# Shaping a minibinder against a Haloarcula PadR regulator

A tyrosine stands out from a helix at the binding site, offering both an aromatic face and a hydrogen-bonding hydroxyl, near a loop bearing a leucine. The target is a PadR-family DNA-binding transcriptional regulator from Haloarcula, and the binder had 64 residues.

Target sequence: MMNDLNNTERDMLTVIAGLDAPMGTEITAELEEYYDTEVTAGRIYPQLDAMIEKGLIRKEDKNGLANEYYLTKRGVRDLQAHREWENQYLAPIDELST

Starting binder: DPELAGVDPGEIFYNYGRDDPEVIAFFDLLQRSRGARRNRYIRILINYKETRSKAAIRKALAEA

In silico complex, binder last:
Amino acid sequence: MMNDLNNTERDMLTVIAGLDAPMGTEITAELEEYYDTEVTAGRIYPQLDAMIEKGLIRKEDKNGLANEYYLTKRGVRDLQAHREWENQYLAPIDELST
Amino acid sequence: DPELAGVDPGEIFYNYGRDDPEVIAFFDLLQRSRGARRNRYIRILINYKETRSKAAIRKALAEA
């Protein structure tokens, strides 16, 4: 696979892009709303750490009591590549939605 | 509460308390709490991060 994003990583990158430097609690809240299920600290923070290790996101200390999360250039490129791939197939649906 | 708007209690728990049974039990209590009680528990968690003392955690568990 040329693109290493799994579905969860893609969703998390999307949320981080849209919220602009969110804390983990803010990312969690958006994902819980989208999935209509609880997202625990024991699941989301290991996933965020794994994405940092892959170079998709970075974190910065805000105040010693939280981190803020950002897309890296690689994270942006990988998310955009997926959107471009989707667009190749979704154009017929977009024309019919008007 | 504006004093706590920049706090991520889940990340504090993950980084400092996820392997300690007493802190795990306290974090579960915190997550079920609301309003002023929740704010007090967040401050207890911050104190645990800063001092590594479980005295306030144990008191909260005993009162619950």

All structures and binding effects here were computed, and would need experiments to confirm them. Each design was built on, and compared with, the best one so far, called the reference. Replacements always refer to the binder.

## F13→W

F13, in the binder's first helix, had no steady contact with the target. Predicted affinity was higher with tryptophan, and this design became the reference. W13 lay against target A41 and G42, and binder F27 also gained contact with A41. Such small target residues leave a helix surface exposed, which the larger ring probably covered better.

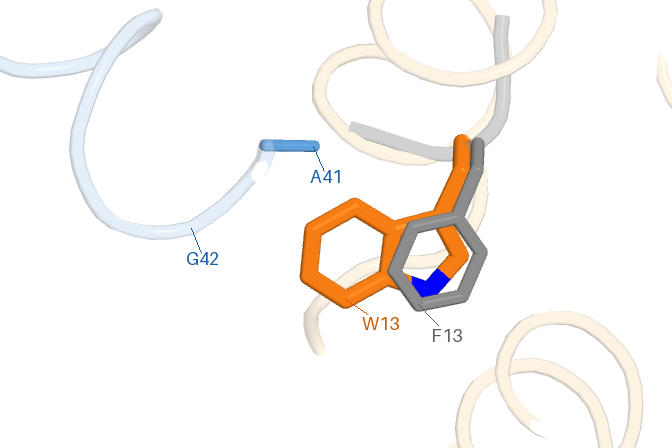
F13→W beside target A41 and G42, with the old side chain gray, the new one orange and target residues blue. These views use one predicted model apiece and draw its polar contacts as dashes; the text goes by what most predictions agree on, which may be fewer bonds.

## A5→I and P9→I

A5, in the binder's opening loop, grazed target M23, and P9, in the first helix, grazed target T25. The calculation disfavored the pair. I5 still only brushed M23, I9 found no steady partner, and binder F27 lost A41. The added bulk bought no packing, and removing proline may have loosened the helix's start.

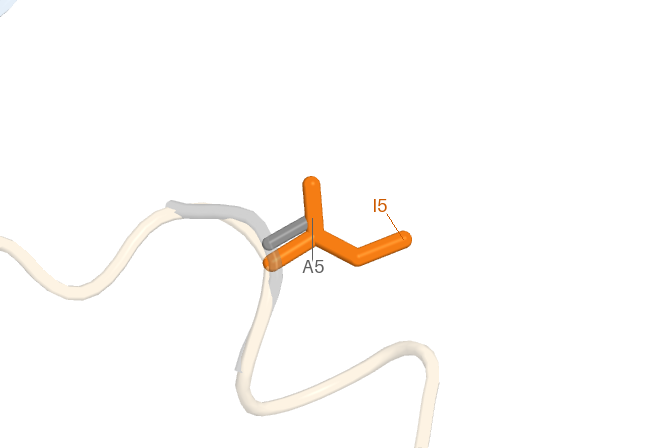
A5→I, with no target residue close enough to be drawn.

## I46→L

I46, in the third helix, rested against target L65. Leucine was predicted to be harmful. It scarcely reached L65, and binder G6 lost its backbone hydrogen bond to target N63. The two side chains are isomers, so the branching position probably mattered for holding this target loop.

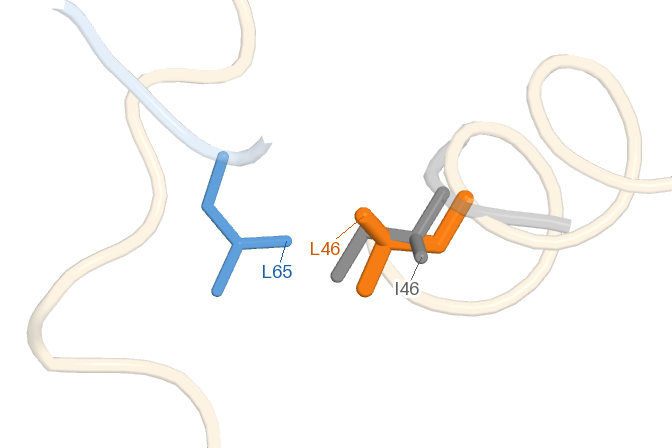
I46→L beside target L65.

## D1→S and Q31→E

Neither D1, at the binder's tip, nor Q31, in the second helix, touched the target steadily. The modelled interaction got stronger, and both replacements were carried forward. S1 remained free, while E31 sat near the like-charged target E38, so the contacts did not explain the gain.

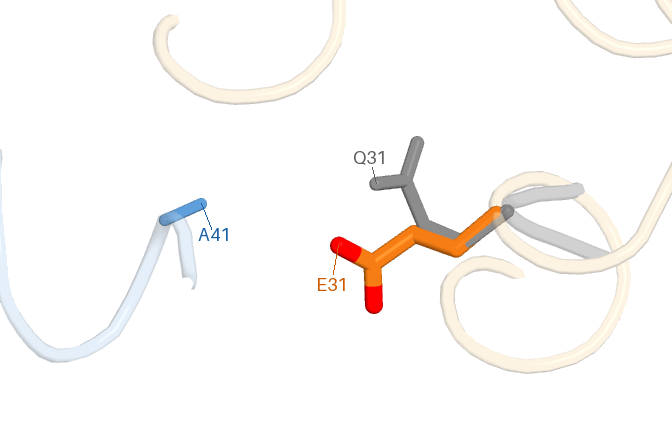
Q31→E near target A41.

## V7→Y, D8→E, E11→K and K49→L

Binder V7 leaned on target L65, and K49 hydrogen-bonded to the backbone of target G64. Binder D8 hydrogen-bonded to target Y45 and the backbone of G24 and T25, touched T25 and A66, and paired its own backbone with L65's. Binder E11 lay against target Y45 and N67, hydrogen-bonding to N67 and Y69.

The calculation strongly disfavored this design and could not place it reliably. Disturbing so much of the polar network probably cost the fit, though no one replacement could be blamed.

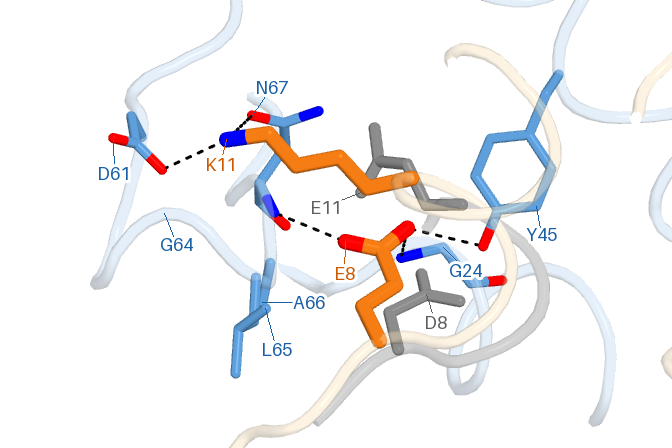
D8→E and E11→K among target G24, Y45, D61, L65 and N67.

## A5→L, V7→F, D8→Y and W13→F

In the opening loop, A5 brushed target M23, V7 met L65, and D8 bonded to G24, T25 and Y45; binder W13 covered A41 and G42. Predicted affinity was far lower, with no dependable binding geometry. Aromatic rings may have crowded the loop, and tyrosine could hardly reproduce aspartate's short-range hydrogen bonds.

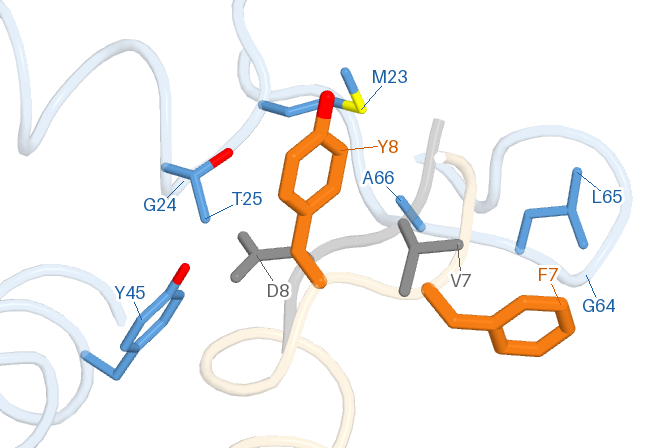
D8→Y and V7→F near target M23, G24, T25, Y45 and L65.

## D8→N, E11→H, F27→M and I46→V

Binder D8 and E11 supplied hydrogen bonds around target Y45, while F27 touched A41 and I46 touched L65. The modelled interaction became much weaker, and the binder's position was uncertain. Losing both carboxylates was a plausible cause, although the hydrophobic replacements may have contributed.

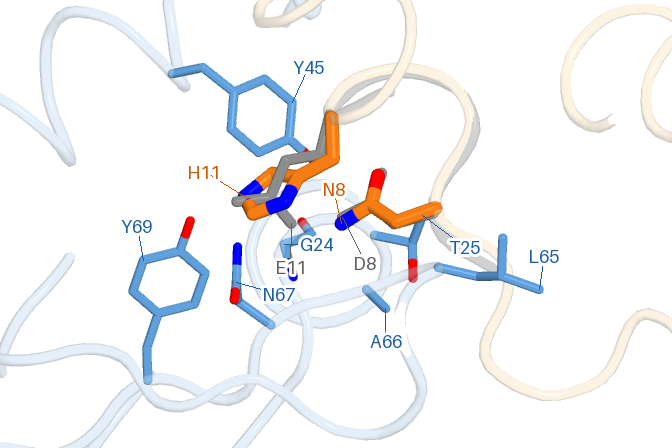
D8→N and E11→H laid onto the reference's pose, near target G24, T25, Y45, N67 and Y69.

## E11→Q and W13→F

E11 bonded to target N67 and Y69, and W13 covered target A41 and G42. This pair was predicted to be harmful. Q11 kept hydrogen bonds to those side chains and gained a backbone hydrogen bond with Y45, but lost the bond to N67's backbone. F13 only skimmed A41, and binder G6 and K49 lost their bonds to the target loop. The smaller ring probably explained part of the cost, leaving glutamine's share unclear.

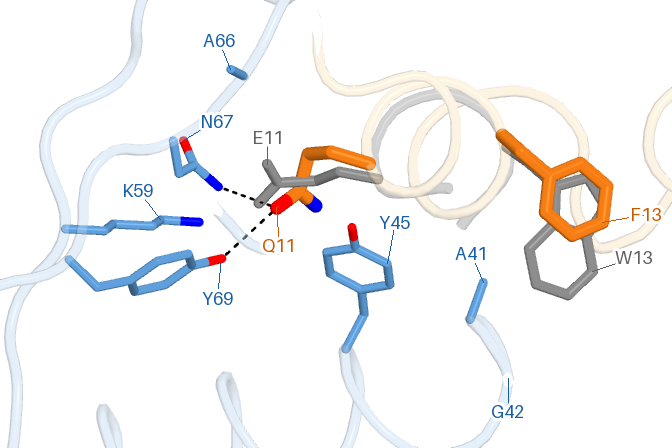
E11→Q and W13→F near target A41, G42, Y45, N67 and Y69.

## W13→L and Y14→L

Next to W13 and its A41–G42 patch, binder Y14 lay against target Y45, P46 and D49, hydrogen-bonding to D49. With two leucines, predicted affinity fell sharply and no trustworthy complex emerged. Leucine offers neither a broad ring nor a hydroxyl, so hydrophobicity alone apparently did not suffice.

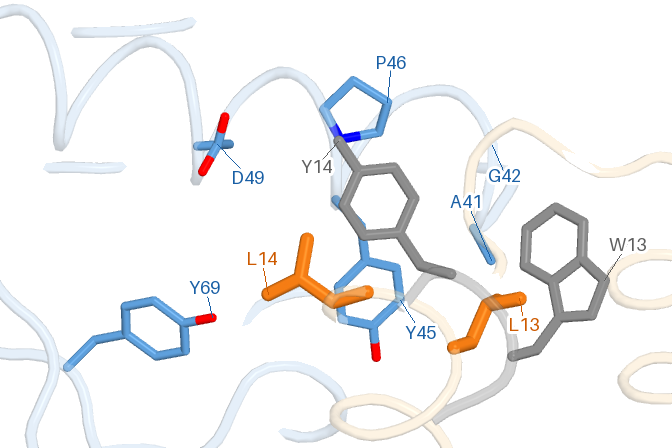
Y14→L and W13→L near target A41, G42, Y45, P46 and D49.

## V7→L, D8→F, F27→H and E31→L

V7 contacted target L65, and D8 bonded to G24, T25 and Y45. In the binder's second helix, F27 touched target A41 and E31 lay near E38. The combination was predicted to be very harmful, and its placement was unresolved. Phenylalanine cannot accept aspartate's hydrogen bonds, making position 8 a suspect, though it was not isolated.

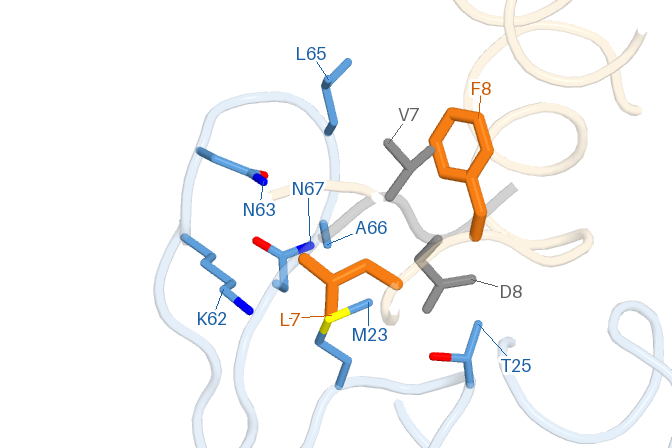
D8→F and V7→L laid onto the reference's pose, near target M23, T25, L65 and A66.

## F27→L and I46→L

Binder F27 and I46 sat against target A41 and L65, respectively. The modelled interaction weakened greatly. Each leucine made only glancing contact. Binder E31 gained a hydrogen bond to A41's backbone, but G6 lost N63, I12 lost L65, and E11 lost its bond to N67's backbone. The penalty exceeded that of I46→L alone, suggesting that L27 added to the disruption.

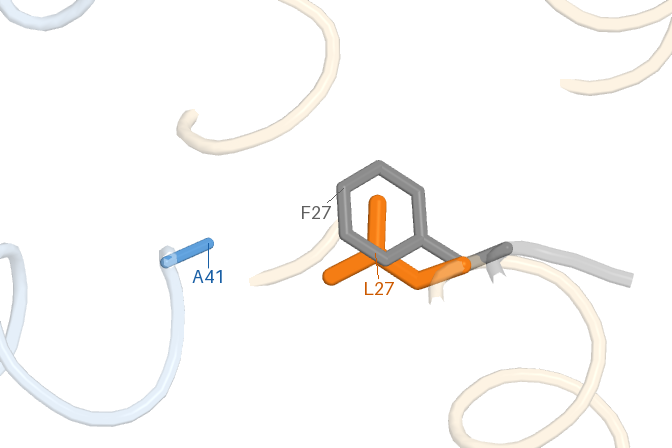
F27→L beside target A41.

## V7→R

V7 nestled against target L65, immediately before binder D8. Arginine was strongly disfavored by the calculation. R7 still touched L65, but D8 lost its backbone pairing with L65 and its contact with A66, and G6 lost its bond to N63. The long, charged side chain probably pushed the two loops out of alignment.

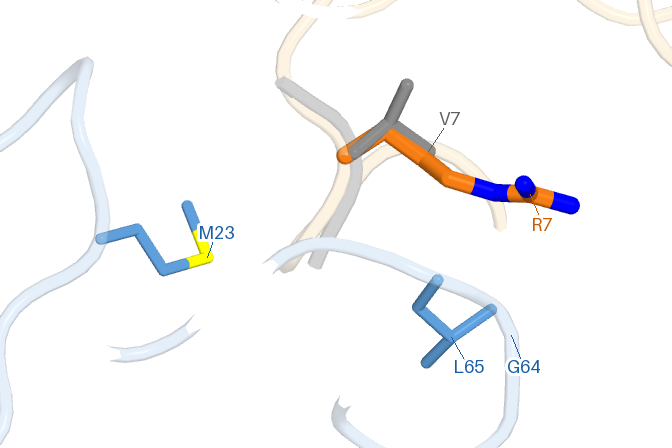
V7→R near target M23, G64 and L65.

## G6→L and D8→S

G6 made a backbone hydrogen bond to target N63, while D8's side chain engaged G24, T25 and Y45. Predicted affinity was lower. L6 kept the N63 bond, and S8 kept the L65 backbone pairing and A66 contact, but the bonds to G24, T25 and Y45 vanished. Serine was probably too short to replace the carboxylate, though leucine may also have strained the loop.

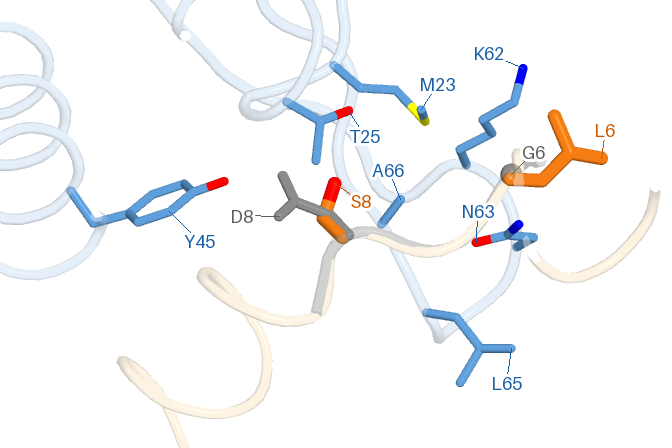
D8→S and G6→L near target T25, Y45, N63, L65 and A66.

## E11→K

E11 hydrogen-bonded to target N67 and Y69 while lying against Y45. Reversing its charge made the modelled interaction far weaker. K11 formed a salt bridge with target D61 and hydrogen bonds involving Y45 and G64, but those to N67 and Y69 disappeared, as did the loop bonds from binder G6 and K49. Lysine's side chain cannot accept hydrogen bonds, and a new salt bridge apparently could not repay the lost network.

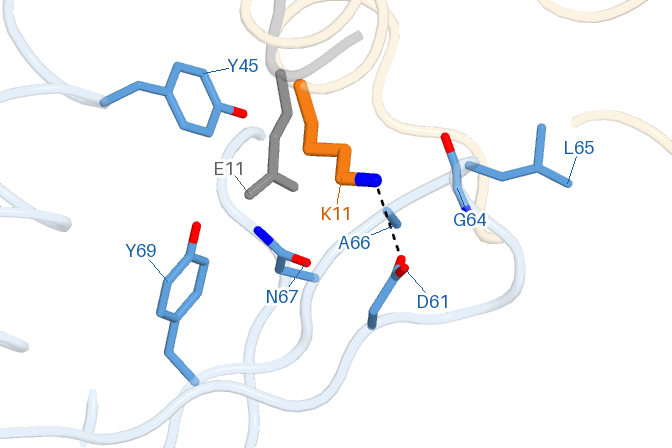
E11→K among target Y45, D61, G64, N67 and Y69.

## W13→N and F27→W

Binder W13 and F27 both touched target A41, with W13 also covering G42. The calculation heavily disfavored this pair and settled on no reliable arrangement. Small, polar asparagine probably left the patch uncovered, and a tryptophan at 27 did not rescue it.

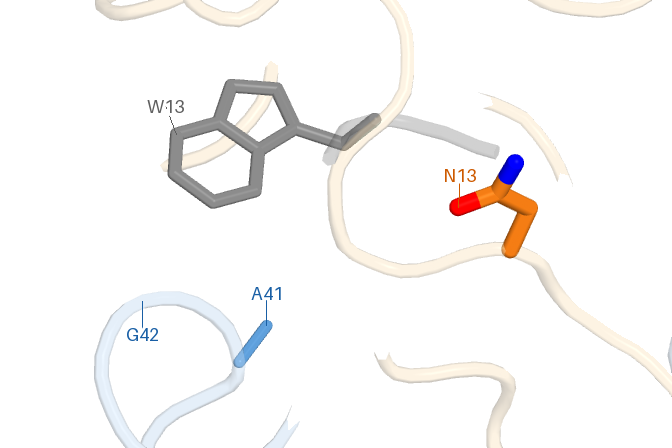
W13→N laid onto the reference's pose, beside target A41 and G42.

## N15→E, V23→P, F27→Q and N39→D

F27 contacted target A41, whereas N15 in the first helix, V23 in the second and N39 in the third had no steady partners. Together the replacements were predicted to be helpful, and this design became the reference.

E15 formed a salt bridge with target K59 and a hydrogen bond to N67. Q27 only brushed A41, and P23 and D39 stayed clear of the target. Binder E11 gained packing against Y69, and E31 reached T40 and A41's backbone, while I12 lost L65. The added polar contacts may have helped, but no replacement could be credited alone.

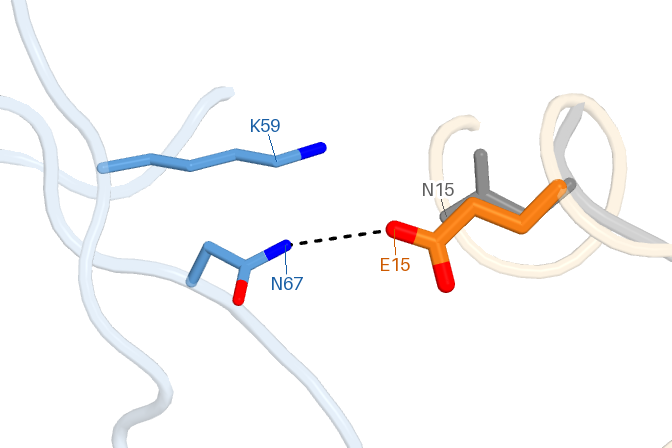
N15→E beside target K59 and N67.

## R38→K and S53→D

Binder R38, in the third helix, and S53, in a loop, lacked steady target contacts. Predicted affinity was about the same, and the reference stayed. K38 and D53 also found no partners, which probably explained the indifference.

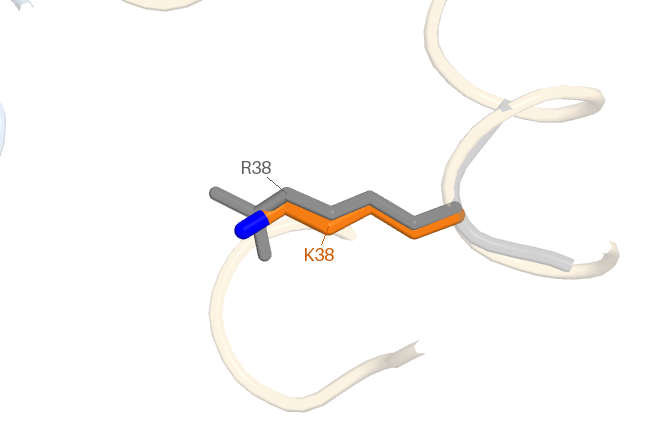
R38→K, with no target residue near enough to be drawn.

## D28→A

D28, in the second helix, made no lasting target contact. Alanine was predicted to be harmless but no improvement, and was not kept. A28 likewise touched nothing steadily, while binder E31 lay near target E38 and E15 lost its bonds to K59 and N67. That loss without a penalty suggested that E15's contacts were not essential.

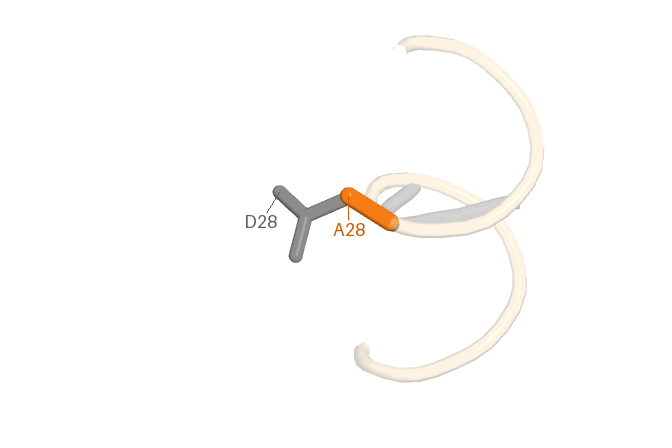
D28→A, with no target residue within drawing range.

## The final design

The best design carried D1→S, F13→W, N15→E, V23→P, F27→Q, Q31→E and N39→D. The calculation favored it far above the start and modelled its interface confidently.

Final binder: SPELAGVDPGEIWYEYGRDDPEPIAFQDLLERSRGARRDRYIRILINYKETRSKAAIRKALAEA

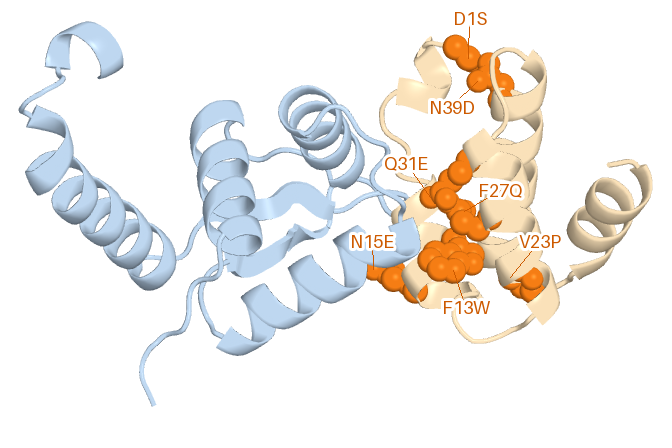
The final complex, with the target pale blue, the binder pale orange and side chains that differ from the start as orange spheres.

## What this target wants from a binder

The predictions favor short and long carboxylates on either side of target Y45: binder D8 facing the G24–T25 backbone, and E11 bonding to N67 and Y69. They also favor broad aromatics, with W13 covering target A41 and G42, and Y14 meeting Y45, P46 and D49. Support for D8 and Y14 comes only from combined replacements.

Around target L65, the predictions favor compact, beta-branched side chains, V7 and I46, with binder G6 and K49 hydrogen-bonding to the same loop. E15 toward target K59 and E31 toward T40 and A41 are plausible but less certain additions.

The predictions argue against positive charge at binder positions 7 and 11, leucine at 46, smaller side chains at 13, and combinations that remove D8 or Y14. A new contact is worth little if it displaces the hydrogen bonds around it.